Shaping a nanobody against bacterial cytidine deaminase

The target is a bacterial cytidine deaminase, an enzyme that converts cytidine to uridine. Its site consists mostly of loops, with a few helix and strand residues, and offers aromatic rings, cysteines and some charged side chains.

Target sequence: MELSPQERTQLCQAAKKAAQLAYAPYSKFRVGAAVLGKNKIYEGTNVENASYGLCLCAERSALAYAISQGEREFRAIAVACIDAKDPNNIQLMMPCGACRQWIAELAPNAEIIICGTDHQSFSLEDLLPMAFRLE

Starting nanobody, the binder: QVKLEESGGGLVQAGRSLRLSCAASEHLSRHFAMGWFRQAPGKERESVAVINYDGDFTSYADSVKGRFTISRDNAKKTLYLQMNSLKPEDTAVYYCAAILLSRNQILSWGQGTQVTVSS

In silico complex, binder last:
Amino acid sequence: MELSPQERTQLCQAAKKAAQLAYAPYSKFRVGAAVLGKNKIYEGTNVENASYGLCLCAERSALAYAISQGEREFRAIAVACIDAKDPNNIQLMMPCGACRQWIAELAPNAEIIICGTDHQSFSLEDLLPMAFRLE
Amino acid sequence: QVKLEESGGGLVQAGRSLRLSCAASEHLSRHFAMGWFRQAPGKERESVAVINYDGDFTSYADSVKGRFTISRDNAKKTLYLQMNSLKPEDTAVYYCAAILLSRNQILSWGQGTQVTVSS
């Protein structure tokens, strides 16, 4: 079911607000996410770690929180960075491989919203071409 | 896309030192960390050391703590790894990487440089 423009705006505002709380002391690149469940928004942030492999992306943080609160229906996932130098360059905001696997498992039909100057929406399937451009 | 080129590898006796360098083709964003990874024959590539842009954060694998020192010179676009007290177990191909920690992404890899430590 497609989100209204108002719902997309609200979700992106939540993601941007969440990003303020990100734990990003090493990159100083703060990312927030907002997951829309059935009736509720669940927020998350990136959480960096001194060990490279233990960093947690904002999308997974928000999904884990939603699941822990009992949510099982996921309509949309919005991602925002508040430190991006070029807001038109959304490549650094696209879900990484681990996040795509989590989305595929938990929220395969969710609208993925990249929150920039204007919002851009993708399905999980749309993300396949982006992997080639990172090379 | 940024290109990374490692140098400084070679054959060295156990207990001796080597210094690896990695040159980046362009200046990296202040949001990018850089790191050294290594892959021994028949093993998976593992993280060795990571340094953020400002150099006020470093992380080391337990097996190299106290022996290896990572550093970077942003003006020269160069990453370094000083490897002291080398052991045969340090034998591997060493790779340089540019990393966006907040997205847990390797943005670019170098081609690798071989380090061989003889007993």
């Amino acid at each position: 079911m497609e989100l209204s423009p108002q719902e997309r705006t609200q979700l992106c505002q939540a993601a941007k607000k969440a990003a303020q709380l990100a734990y990003a002391p090493y990159s100083k690149f703060r990312v927030g996410a907002a997951v829309l469940g059935k009736n509720k928004i669940y927020e998350g942030t990136n959480v960096e770690n001194a060990s490279y492999g233990l960093c947690l992306c904002a999308e997974r943080s928000a999904l884990a929180y939603a699941i822990s609160q009992g949510e099982r229906e996921f309509r949309a996932i919005a991602v925002a960075c508040i430190d991006a130098k070029d807001p038109n360059n959304i490549q650094l905001m696209m879900p990484c491989g681990a996040c795509r696997q989590w989305i595929a498992e938990l929220a395969p039909n969710a609208e993925i919203i990249i929150c920039g100057t204007d919002h851009q929406s993708f399905s999980l399937e749309d993300l396949l071409p982006m992997a080639f451009r990172l090379e | 896309q940024v290109k990374l080129e490692e140098s400084g590898g070679g054959l060295v006796q156990a207990g001796r030192s080597l210094r690896l360098s990695c040159a980046a083709s362009e200046h990296l964003s202040r949001h990018f960390a850089m790191g050294w990874f290594r892959q021994a024959p028949g093993k998976e590539r593992e993280s060795v050391a990571v340094i953020n842009y400002d150099g006020d954060f470093t992380s080391y694998a337990d097996s190299v703590k106290g022996r290896f020192t990572i550093s970077r010179d942003n003006a020269k676009k160069t990453l370094y790894l000083q490897m002291n007290s080398l052991k045969p177990e340090d034998t591997a191909v060493y790779y340089c990487a540019a990393i966006l920690l907040s997205r847990n992404q390797i943005l670019s890899w170098g081609q690798g440089t071989q380090v061989t430590v003889s007993s």

Residues are numbered sequentially along each chain, not by an antibody convention. All structures and effects described here are computed, not measured. Each design mutates the binder and is compared with the template, the best design so far.

The first design is F57W+S102A. The binder's F57, in CDR2, rests against target Y26 and A50, while its S102, in CDR3, touches target F29 and hydrogen bonds to the backbone there and to E48. The predicted outcome is a gain in binding. The tryptophan keeps both neighbors and adds a hydrogen bond to the A50 backbone; the alanine retains only the F29 contact. The larger ring may cover this loop surface better, but the two effects cannot be separated. Both mutations enter the template.

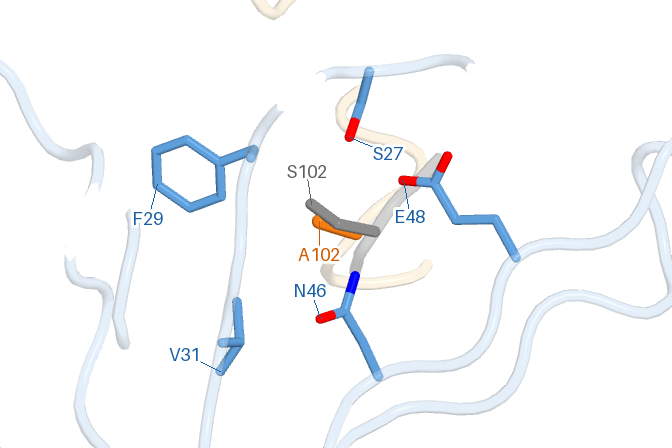
S102A near target F29 and E48, with the old side chain gray, the new one orange and target residues blue. The close-ups each come from a single predicted structure, whose polar contacts are dashed; the description keeps to bonds found in a majority of the models.

N104G removes a CDR3 side chain that lies against target C55, C57 and C96 and hydrogen bonds to the C55 backbone. What this does to predicted binding is weaken it. Glycine only grazes target Y52 and C55. The asparagine probably supplies useful fit beside the cysteines, and glycine may also loosen the loop.

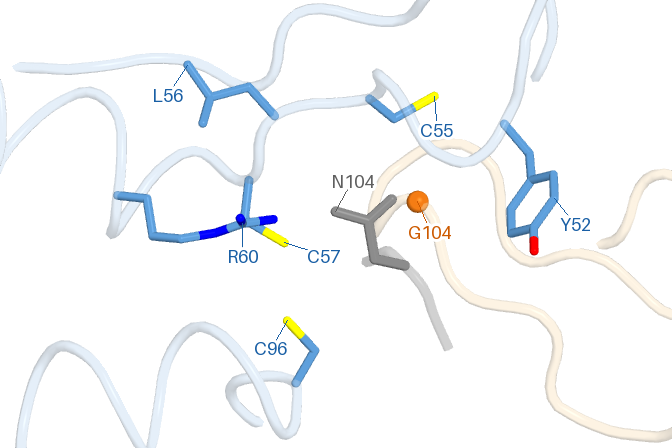
N104G near target Y52, C55, C57 and C96.

N52L replaces a CDR2 asparagine that hydrogen bonds to the backbone of target Y26. For this variant, the expected strength of binding shrinks. Leucine touches Y26, but the binder's W57 loses its packing there. A branched side chain may crowd the tryptophan off the tyrosine.

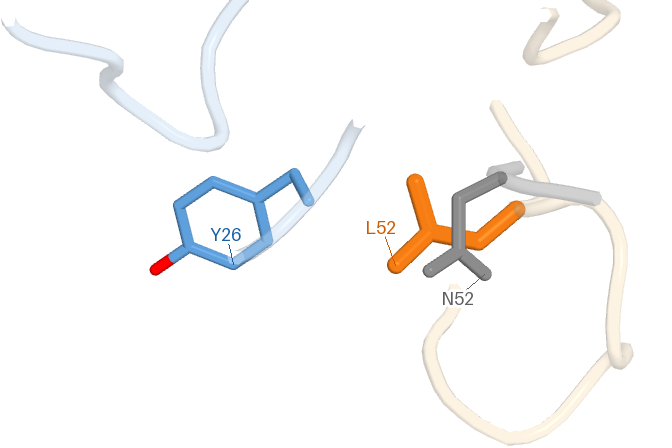
N52L beside target Y26.

H31K+R103F alters two loops. The binder's H31, in CDR1, hydrogen bonds to the backbone of target S27 and K28 and contacts K28 and F29. Its R103, in CDR3, touches target V31, forms a salt bridge with E59 and hydrogen bonds to the M93 and M94 backbone. With this pair, predicted binding weakens sharply. The complex cannot be placed reliably, so the new contacts are unknown. Phenylalanine cannot make arginine's polar bonds, and lysine might repel target K28; either or both could be responsible.

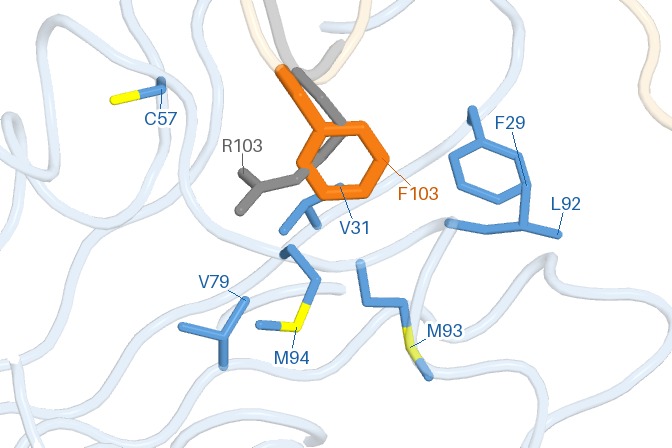
R103F among target V31, L92, M93 and M94.

N52G strips away the binder side chain that bonds to the target's Y26 backbone. The modelled hold on the target becomes tighter. Glycine makes no lasting contact, but the binder's W57 shifts its hydrogen bond from target A50 to the Y26 backbone, and its D56 gains a salt bridge with target K28. Given the leucine result, room at this position seems more useful than a direct contact, perhaps because it lets CDR2 settle. N52G joins the template.

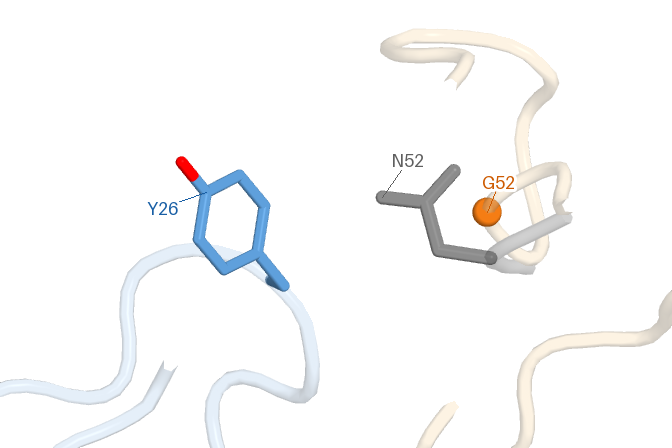
N52G beside target Y26.

W57V shrinks the binder residue that now both lies against target Y26 and bonds to its backbone. In the predicted comparison, the advantage goes to the template. Valine still reaches Y26 but makes no hydrogen bond, and the binder's L101 loses touch with target Y52. So small a side chain probably covers too little of the tyrosine.

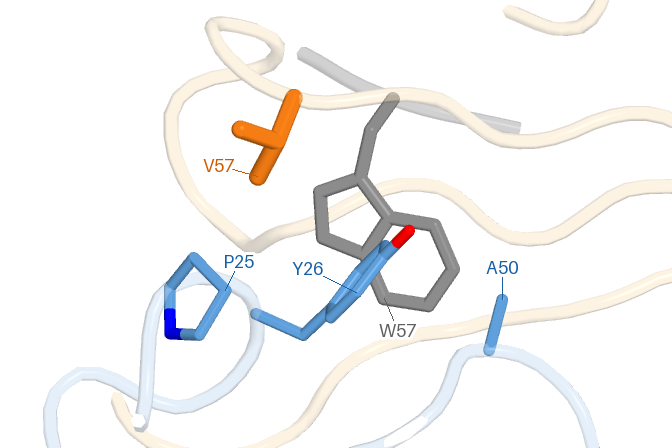
W57V near target P25, Y26 and A50.

R103N+Q105N shortens two CDR3 residues. The binder's R103 touches target V31, pairs with E59 and bonds to the backbone from L92 to M94, whereas its Q105 only brushes target Y52 and C96. The computed outcome is a loss of binding. Of the new asparagines, N103 contacts target C96 alone and N105 scarcely reaches it. Losing arginine's reach and charge is the likelier cause, though neither mutation is tested alone.

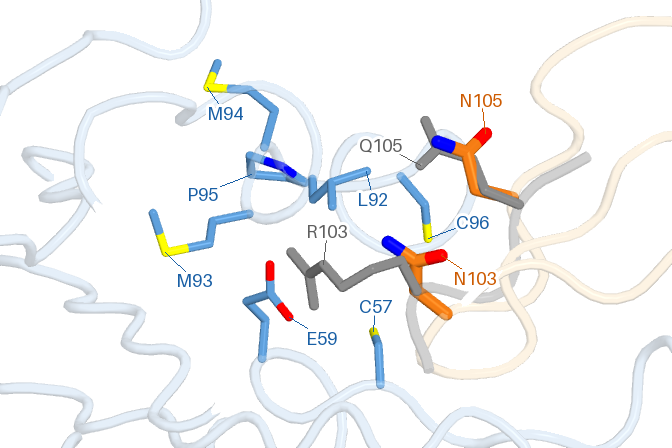
R103N+Q105N near target E59, L92, M93, M94 and C96.

W57M+I106A replaces the binder's ring on target Y26 and trims a CDR3 isoleucine that rests on target Y52. Together they are predicted to weaken binding. Methionine touches target Y26, A50 and Y52 without a hydrogen bond, alanine has no persistent contact, and the salt bridge from binder D56 to target K28 disappears. Poorer cover of either tyrosine could explain the loss.

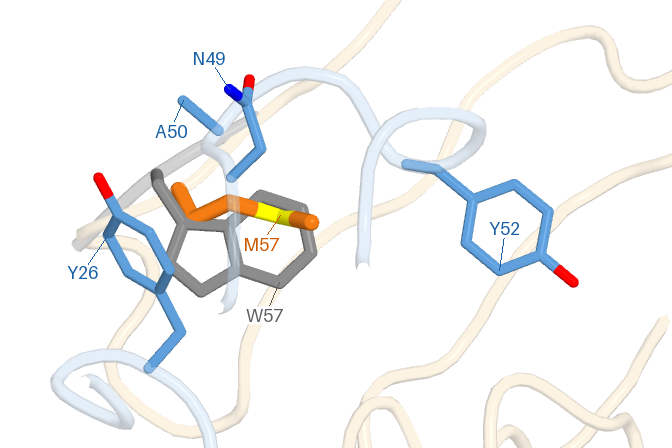
W57M near target Y26, A50 and Y52, with the old binder laid onto the new pose.

W57R puts a positive charge in place of the tryptophan that packs and bonds at target Y26. For this variant, the modelled strength of binding falls. Arginine contacts target P25 and Y26 and hydrogen bonds to Y23, while the binder's F32 leaves target L92. Reaching new partners apparently does not make up for losing a rigid ring.

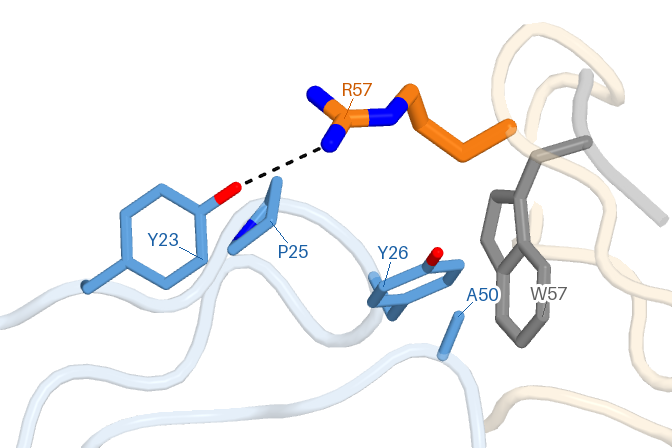
W57R near target Y23, P25 and Y26.

W57M+I106M places methionines at the binder positions that meet target Y26 and Y52, respectively. With these mutations, predicted binding weakens. M57 again touches target Y26, A50 and Y52 without the backbone bond, and M106 preserves the Y52 contact. Since both M57 designs fall short, losing tryptophan is a plausible shared cause, although flexibility at 106 may also cost something.

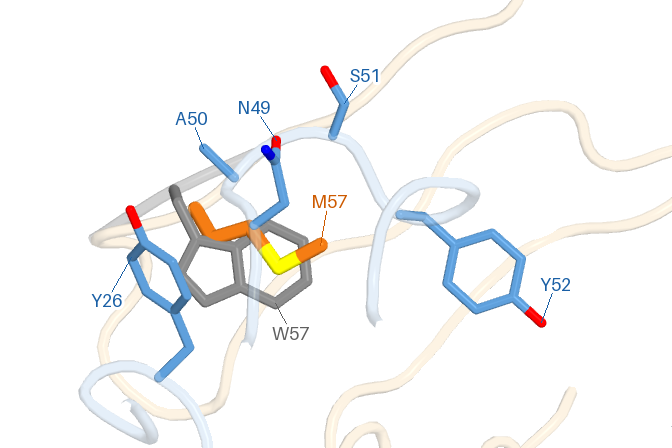
W57M near target Y26, A50 and Y52, with the old binder laid onto the new pose.

W57L offers a branched hydrocarbon in place of the ring that lies on target Y26 and bonds to its backbone. The expected hold on the target becomes much looser. Leucine touches Y26 without the hydrogen bond, and target K28 switches its salt bridge from binder D56 to D54. Hydrophobicity alone seems insufficient here, but the contacts do not explain why leucine fares so much worse than valine.

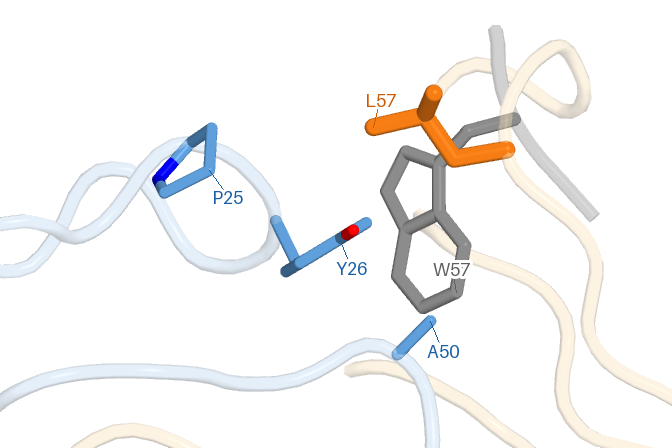
W57L near target P25, Y26 and A50.

I106V takes one carbon from the binder side chain resting on target Y52. Against the template, the predicted result is about a tie. Valine keeps the contact, so that carbon seems dispensable. The binder's W57 also loses its backbone hydrogen bond at no clear cost, hinting that its ring matters more than the bond. The template keeps I106.

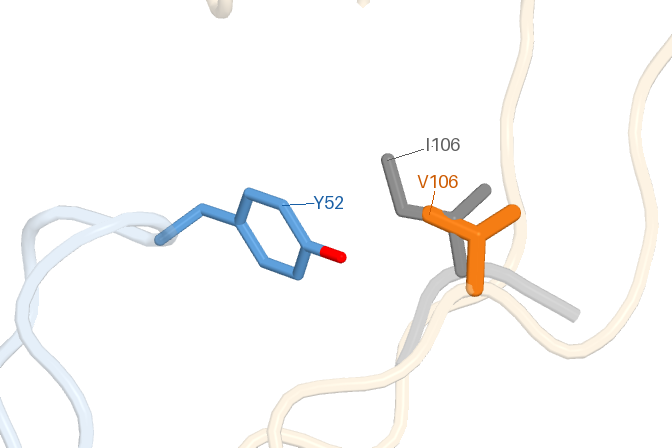
I106V beside target Y52.

L101R changes a CDR3 leucine nestled among target Y26, E48, Y52 and C55. The predicted outcome is a loss of binding. Arginine hydrogen bonds to the backbone of target N49 and A50 but forms no salt bridge with E48, and both it and the binder's framework F37 lose contact with target Y52. Burying a charge between the tyrosines probably costs more than the new bonds return.

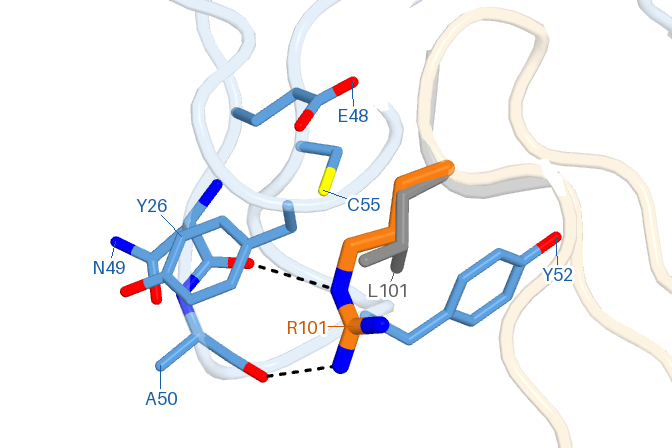
L101R among target Y26, E48, N49, A50 and Y52.

L101F exchanges the same leucine, between target Y26 and Y52, for an aromatic ring. This is expected to leave binding essentially as it is. Phenylalanine keeps all of leucine's neighbors and adds target A50, which the binder's S59 gives up. The pocket appears to accept either nonpolar shape without rewarding extra bulk. The template keeps L101.

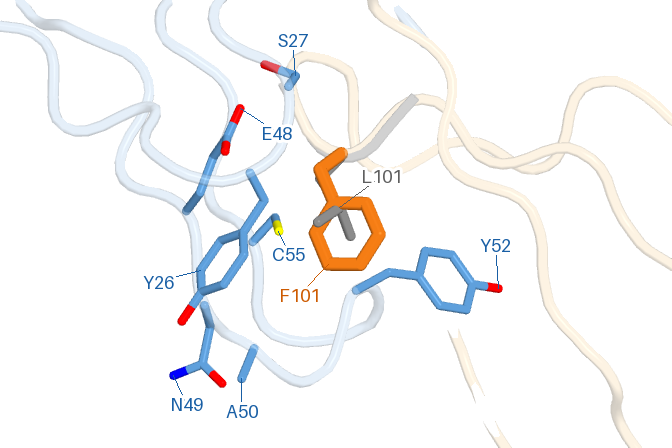
L101F among target Y26, E48, A50, Y52 and C55.

W57F+I106T restores the binder's original ring at target Y26 and puts a polar group where isoleucine meets target Y52. For this variant, the computed strength of binding shrinks. Phenylalanine touches Y26 without a hydrogen bond, and threonine finds no stable partner. Because the similarly sized valine is tolerated at 106, polarity may be the trouble there, but the smaller ring at 57 could contribute as well.

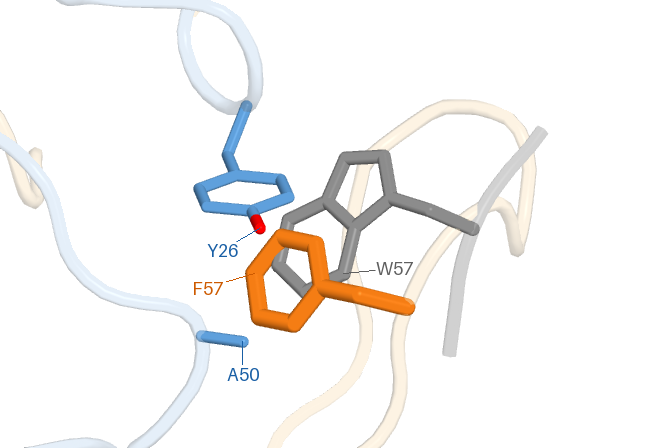
W57F near target Y26 and A50.

L100F enlarges a CDR3 residue whose one partner in the template is target L92. With L100F, predicted binding improves. The ring keeps L92 and also reaches target F29, with no contacts gained or lost elsewhere. It probably helps by spanning two hydrophobic side chains from separate stretches of the target. L100F is carried into the template.

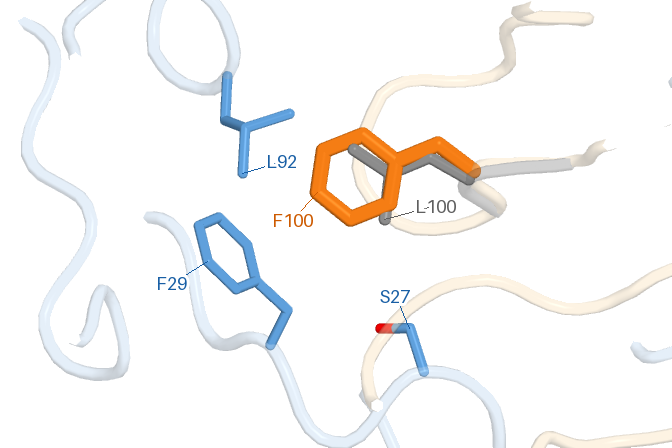
L100F near target F29 and L92.

I99L reshapes a CDR3 side chain that only skims target Y52. The modelled hold on the target is neither clearly tighter nor looser. Leucine settles against Y52, but the binder's L101 loses its own contact there, so the two changes may cancel. The template keeps I99.

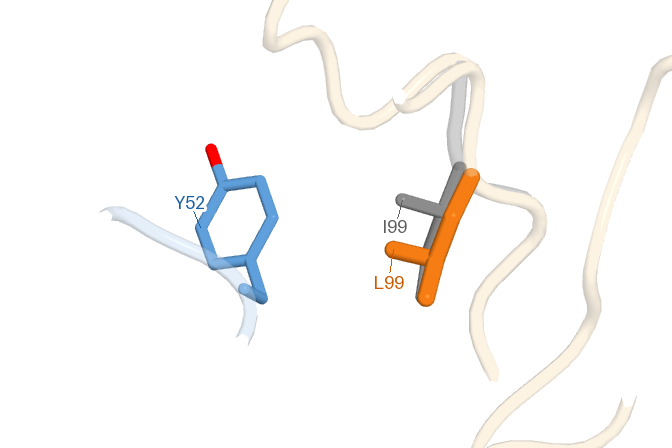
I99L beside target Y52.

The best design overall carries N52G+F57W+L100F+S102A. It is predicted to bind far better than the starting nanobody, and its interface is modelled with confidence.

Best design: QVKLEESGGGLVQAGRSLRLSCAASEHLSRHFAMGWFRQAPGKERESVAVIGYDGDWTSYADSVKGRFTISRDNAKKTLYLQMNSLKPEDTAVYYCAAIFLARNQILSWGQGTQVTVSS

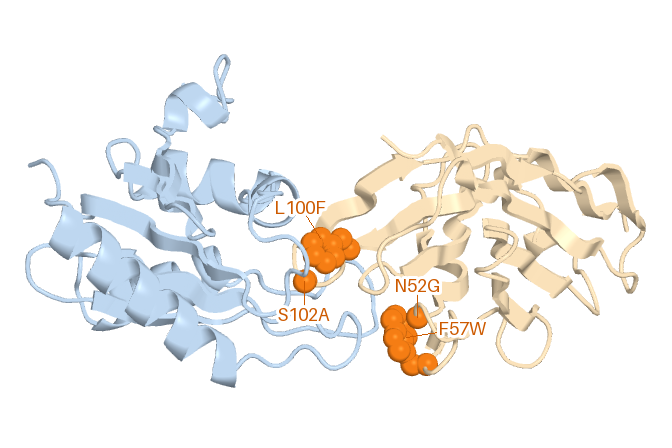
The whole final complex, with the target pale blue, the binder pale orange and the side chains that differ from the start as orange spheres.

The predictions favor a binder that covers this target's exposed aromatic rings. Target Y26 is best served by tryptophan at binder position 57, with glycine leaving room at binder position 52. Target F29 and L92 favor a phenylalanine at binder position 100 that spans them. Around target Y52, nonpolar side chains suit the binder: leucine or phenylalanine at 101, isoleucine or valine at 106, and isoleucine or leucine at 99.

Polar contacts complete the modelled interface. Binder R103 pairs with target E59, and binder N104 fits beside target C55. Binder H31 bonds to the target's S27 and K28 backbone, and binder D56 pairs with K28. The case for R103 and H31 rests on double mutants, and D56 is not tested. In the binder, the predictions argue against leucine at 52, aliphatic side chains at 57, arginine at 57 or 101, and glycine at 104. Less certainly, they also disfavor replacing R103 or putting alanine or threonine at 106.